# Side-chain swaps in an antibody against an SRPBCC domain protein

The starting design is an antibody Fv, with a heavy chain (HC) and a light chain (LC), set against a bacterial SRPBCC domain-containing protein. All complexes here are computed models, and every binding outcome is a prediction drawn from them, not a measurement.

Target: MFAAIATPKGLDAWWTMHSSGAAQTDAVWQLGFGPEYNWHATITICEPNRAIEWTLTDAMEDWLQTRVGFRLAEAEGVTTVEFYHRGWAEPSKHFCISSYCWATYLRLLKRYVERGEVVSYTARDEA

Starting design: VH: EVQLVQSGAEVKKPGASVKVSCKASGYTFTDFYIHWVRQAPGQGLEWMGRILKDDSNTNYAQKFQGRVTMTRDTSISTAYMELSRLRSDDTAVYYCARSSGVYWGQGTLVTVSS VL: QSVLTQPPSVSEAPRQRVTISCSGSSSNIGVLNVHWYQQLPGKAPKLLIYYNDQRLAGVSDRFSGSKSGTSASLAISGLQSEDEADYYCAALDSSTGDEVFGGGTKLTVL

Numbering runs sequentially along each chain. Binder residues carry HC or LC, and unprefixed residues belong to the target.

The HC meets an acidic surface: HC R98, HC R50 and HC K53 form salt bridges with E36, D58 and E61, respectively. The LC lies across strand residues including M17, H18, V28, Q30 and H40. Both chains touch the target loop at P35.

## HC F32Y

Put simply, HC F32Y is predicted to make the binder hold the target less tightly. The phenylalanine, in CDR-H1, rests against E36 and Y37. Tyrosine adds only a hydroxyl, but the mutant has no reliable pose to show why that hurts.

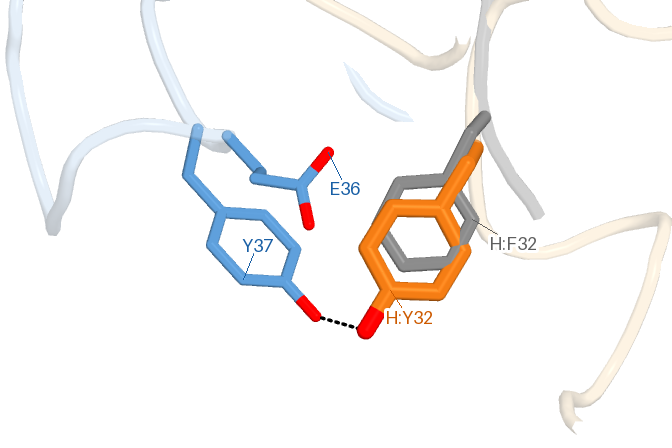
HC F32Y beside E36 and Y37, with the old side chain gray, the new one orange and target residues blue. These views use one predicted model apiece and draw its polar contacts as dashes; the description keeps to bonds found in a majority of the models.

## LC Y50L

According to the model, LC Y50L decreases binding. This framework tyrosine lies against M17 and P35. The leucine's placement is uncertain, but a shorter, branched side chain may cover them less well than a flat ring.

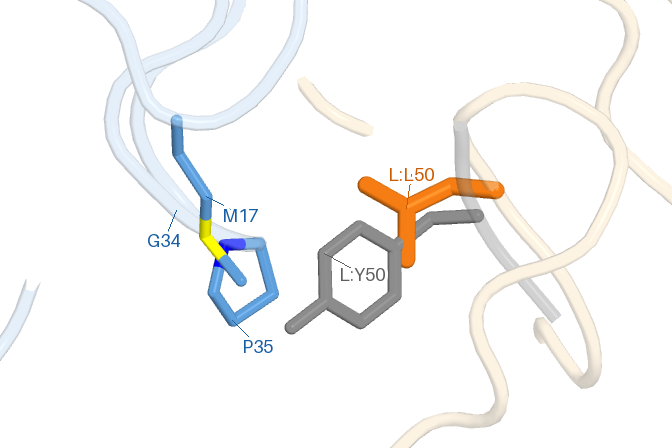
LC Y50L with M17, G34 and P35.

## LC L32G and LC Y50F

Predicted binding deteriorates after LC L32G and LC Y50F. Glycine removes the side chain that leans on Q30, while phenylalanine keeps a ring for M17 and P35. With no dependable pose, this mutant cannot separate their effects.

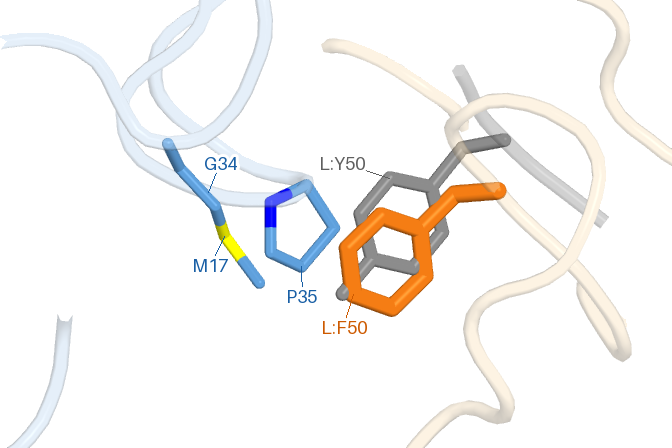
LC Y50F with M17, G34 and P35.

## LC V31P and LC S94M

Two swaps are made, LC V31P and LC S94M, and the computed outcome is a large decline. The valine only grazes S20 and G21, and the serine sits against V28. Proline could strain CDR-L1 and methionine could crowd V28, but the model is too uncertain to tell.

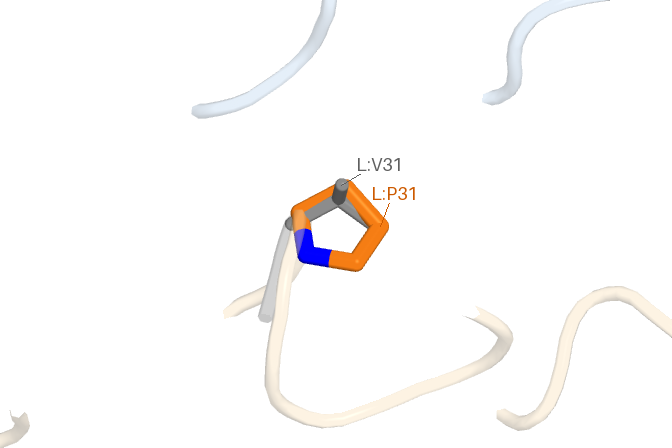
LC V31P, with no target residue near enough to draw.

## HC S100Q

HC S100Q is expected to loosen the binder's hold. The CDR-H3 serine hydrogen-bonds to N38 and the backbone of P35. Glutamine may be too long to repeat those bonds, though its own contacts are unresolved.

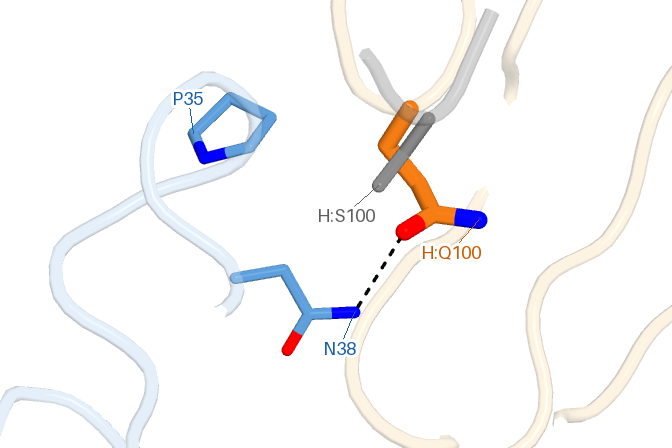
HC S100Q with P35 and N38.

## HC L52F and HC R98K

In the model, HC L52F with HC R98K reduces binding. The leucine touches E61, and the arginine pairs with E36. Phenylalanine adds bulk, while lysine keeps the charge but gives up arginine's forked hydrogen-bonding group. Either could matter, and no trustworthy pose emerges.

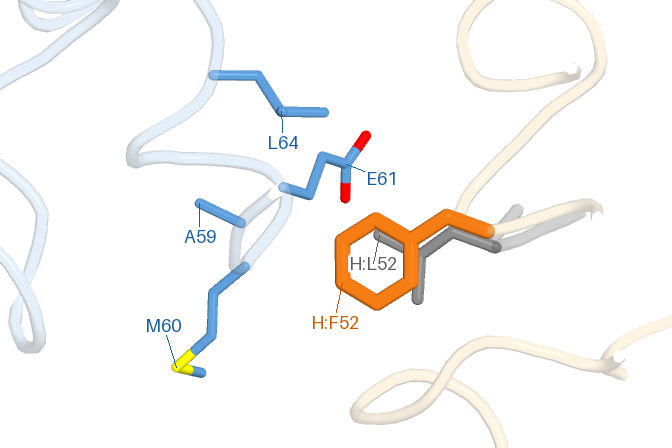
HC L52F laid onto the earlier pose, with A59, M60, E61 and L64.

## LC L32F and LC N33S

Predicted binding improves after LC L32F and LC N33S. The leucine rests on Q30, whereas the phenylalanine reaches V28 and H40, and LC S94 leaves V28. Serine retains the asparagine's side-chain and backbone hydrogen bonds to Q30 but drops its bond to H18.

A broad ring with a small polar neighbour may fit these strands better, although neither swap is tested alone. Both enter the working design, on which the next mutant is built.

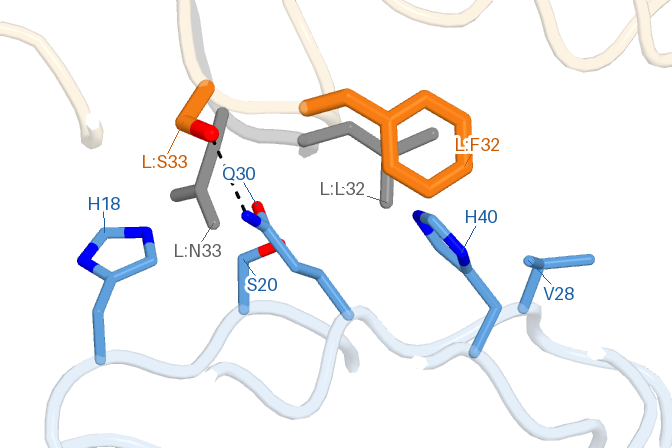
LC L32F and LC N33S with H18, S20, V28, Q30 and H40.

## LC F32I and LC N52I

The binder receives LC F32I and LC N52I, and the predicted result is a steep decline. The first swap removes the ring from V28 and H40. The second makes a polar residue at the edge of H18 hydrophobic. Lost ring packing is a plausible cause, but the mutant cannot be placed reliably.

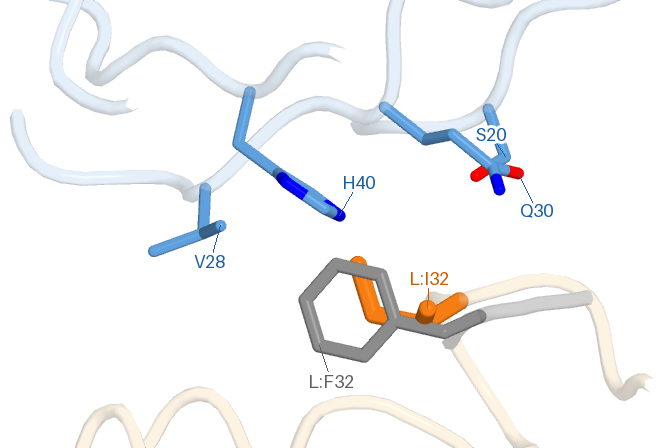
LC F32I with S20, V28, Q30 and H40.

## HC Y33I and LC Y51V

Put simply, HC Y33I with LC Y51V makes the modelled hold far weaker. HC Y33 now only brushes D58, A59 and L64. LC Y51, however, lies against M17, H18, G32 and G34 and hydrogen-bonds to the backbone of F33, G34 and Y37. Valine lacks both that reach and the hydroxyl, so it is the likelier cause, though no firm pose confirms this.

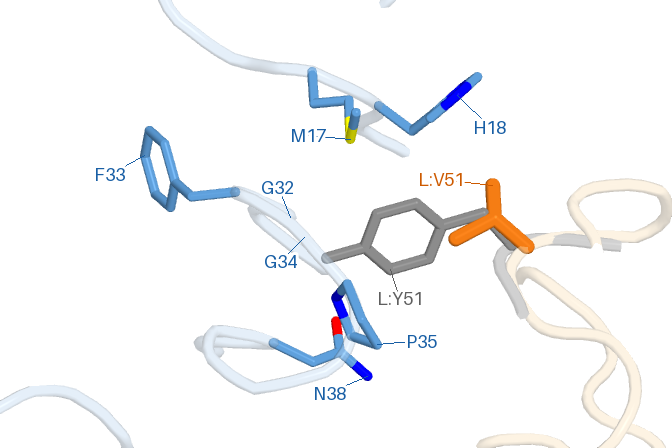
LC Y51V with M17, H18, G32, F33, G34, P35 and N38.

## HC Y33A

According to the model, HC Y33A increases binding. The tyrosine's glancing contacts shrink to a light touch on D58, and the larger changes occur nearby. HC T30 settles against E61 with a backbone-to-backbone hydrogen bond, and HC K53 trades its E61 salt bridge for packing against L64. HC L52 leaves E61, and HC S99 loses its bond to the E36 backbone.

Removing the ring may let CDR-H1 sit closer to E61. The working design keeps the alanine.

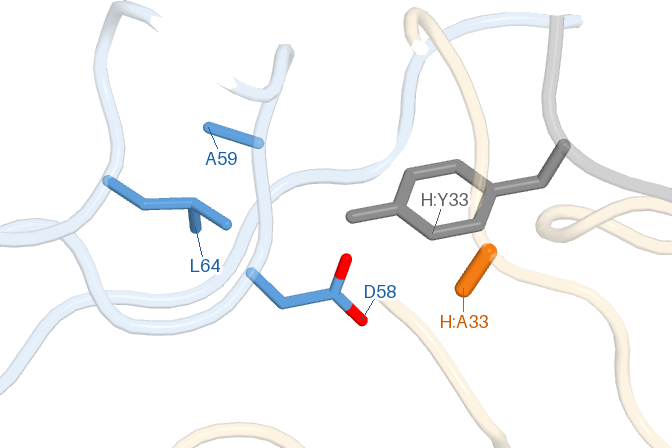
HC Y33A with D58, A59 and L64.

## LC Y50F

Predicted binding remains comparable after LC Y50F alone. Phenylalanine covers M17 and P35 as tyrosine does. Given the decline with leucine, the ring appears to matter more than the hydroxyl. This also points to LC L32G as the liability in the earlier pair, although the background differs. The working design retains tyrosine.

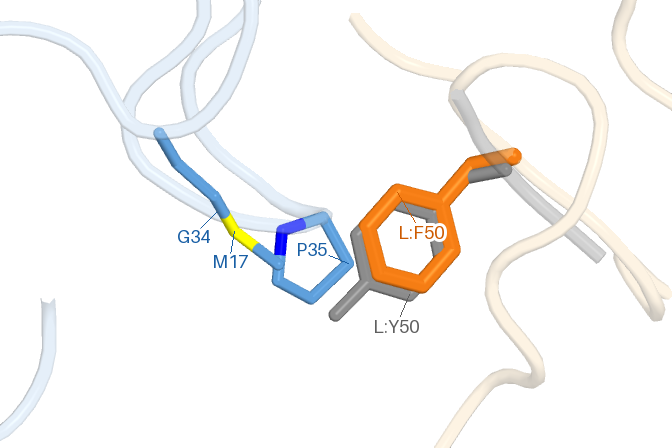
LC Y50F with M17, G34 and P35.

## LC L56F

The next swap is LC L56F, and the computed outcome is essentially no change. Both side chains rest against P35, and the larger one finds no additional partner. Leucine stays.

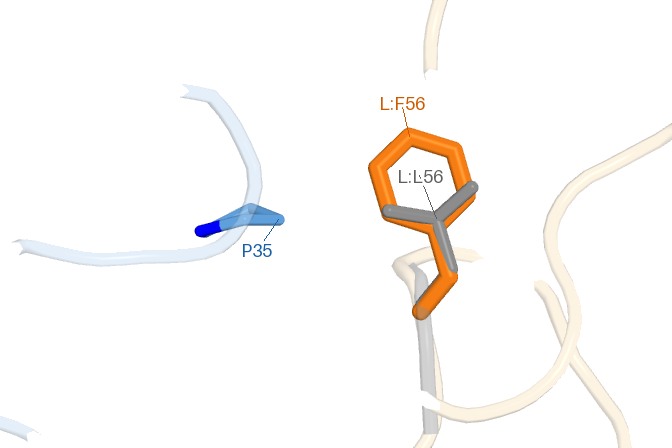
LC L56F beside P35.

## HC D31N and LC G97Y

Together, HC D31N and LC G97Y are predicted to tighten the hold. Asparagine keeps the aspartate's contact with M60 and adds a hydrogen bond to the E61 backbone. Its neutral amide can donate such a bond and may be more welcome near acidic residues. In CDR-L3, where glycine has no steady contact, tyrosine covers V28 and H40 and hydrogen-bonds to H40.

Elsewhere, HC T30 exchanges its backbone bond with E61 for another hydrogen bond to that residue, and HC Y103 bonds to E36. HC F32 leaves E36, and HC R50 loses its D58 salt bridge. Both swaps join the working design, with their separate contributions unknown.

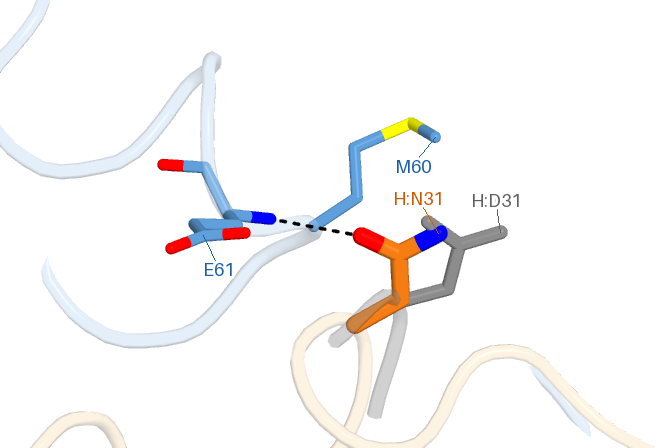
HC D31N with M60 and E61.

## HC F32Y and LC V31A

In the model, HC F32Y with LC V31A lowers binding. The HC ring goes from packing against Y37 to skimming E36 and Y37, and the alanine loses the valine's backbone hydrogen bond to S20. HC S100 and HC V102 lose contacts with E36, as does LC F32 with S20. Both chains seem to loosen, although HC K53 gains contact with E61.

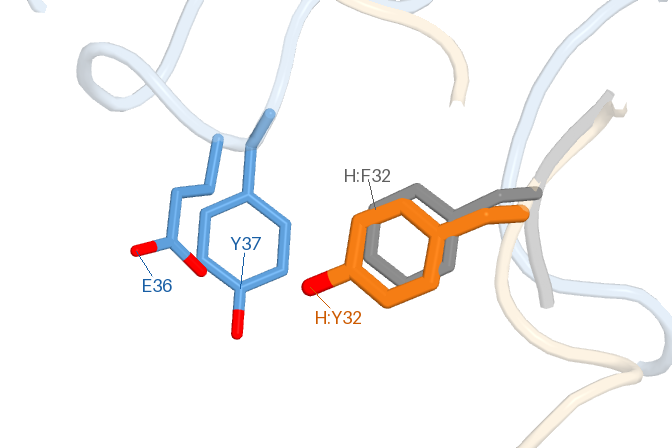
HC F32Y with E36 and Y37.

## HC S100F

Computed binding deteriorates after HC S100F. The serine now hydrogen-bonds to the backbone of P35 and E36, whereas phenylalanine only lies against P35 and N38. HC T30 and HC N31 lose their bonds to E61, and HC Y103 its bond to E36, though HC R72 gains an E61 salt bridge. Since glutamine also fares worse, this site probably suits a small hydrogen-bonding side chain.

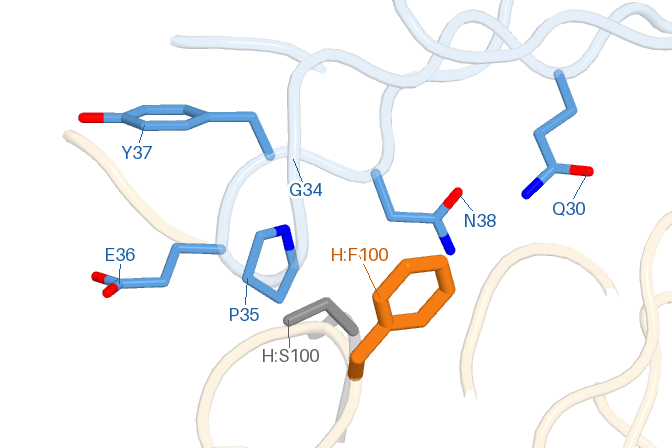
HC S100F with Q30, G34, P35, E36, Y37 and N38.

## LC L92Q

One swap is made, LC L92Q, and the predicted outcome is a large decline. Leucine rests against H40, while glutamine hydrogen-bonds to N38 and H40. The HC R50 salt bridge with D58 returns, but HC T30 and HC N31 lose their bonds to E61. The new polar contacts may not repay the cost of stripping water from an amide and disturbing CDR-H1.

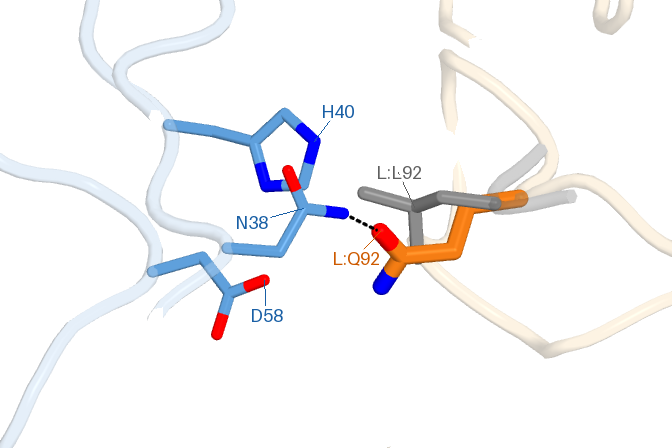
LC L92Q with N38, H40 and D58, the old binder laid onto the new pose.

## HC F32Y and HC A33Y

Put simply, HC F32Y with HC A33Y is predicted to make the binder hold far less tightly. HC Y32 keeps the packing against Y37, adds a hydrogen bond to it and reaches E36. HC Y33 presses on and bonds to D58, which alanine hardly meets. Yet HC T30 and HC N31 again lose their bonds to E61, suggesting that the added bulk displaces this part of CDR-H1. Extra local contacts need not improve the whole interface.

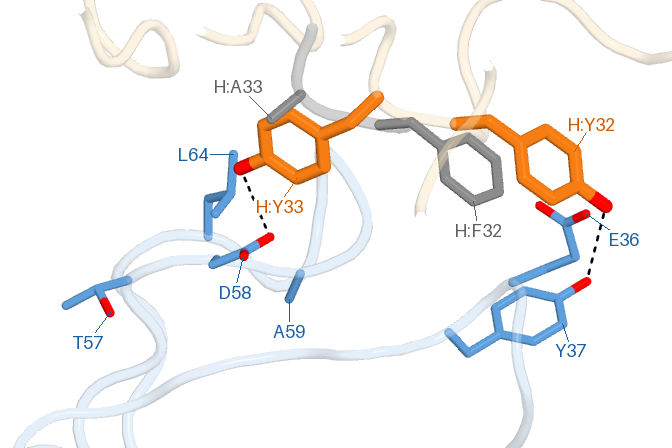
HC F32Y and HC A33Y with E36, Y37, T57, D58, A59 and L64.

## The final design

The best design carries HC D31N, HC Y33A, LC L32F, LC N33S and LC G97Y. It is predicted to bind far better than the start, and its interface is modelled with moderate confidence.

Final design: VH: EVQLVQSGAEVKKPGASVKVSCKASGYTFTNFAIHWVRQAPGQGLEWMGRILKDDSNTNYAQKFQGRVTMTRDTSISTAYMELSRLRSDDTAVYYCARSSGVYWGQGTLVTVSS VL: QSVLTQPPSVSEAPRQRVTISCSGSSSNIGVFSVHWYQQLPGKAPKLLIYYNDQRLAGVSDRFSGSKSGTSASLAISGLQSEDEADYYCAALDSSTYDEVFGGGTKLTVL

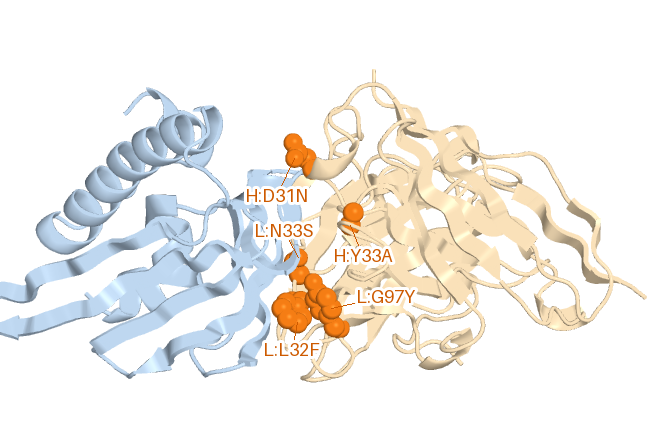
The final complex, with the target pale blue, the binder pale orange and side chains that differ from the start as orange spheres.

## What this target wants

Along the target's strands, the predictions favor aromatic and hydrophobic side chains: LC F32 over V28 and Q30, LC Y97 over V28 and H40, and LC L92 against H40. Small, polar LC S33 bonds to Q30. LC position 50 accepts tyrosine or phenylalanine against M17 and P35, while LC Y51 supplies both packing and hydrogen bonds to the target backbone.

Around P35, E36 and Y37, they favor retaining small HC S100, positively charged HC R98 and phenylalanine at HC position 32. Near E61, the favored arrangement uses neutral hydrogen-bonding residues, HC T30 and HC N31, with alanine at HC position 33.

The predictions argue against replacing the LC rings with aliphatic side chains, enlarging HC S100, putting glutamine at LC position 92, or placing tyrosine at HC positions 32 and 33. They also disfavor new contacts that come at the expense of the CDR-H1 bonds to E61.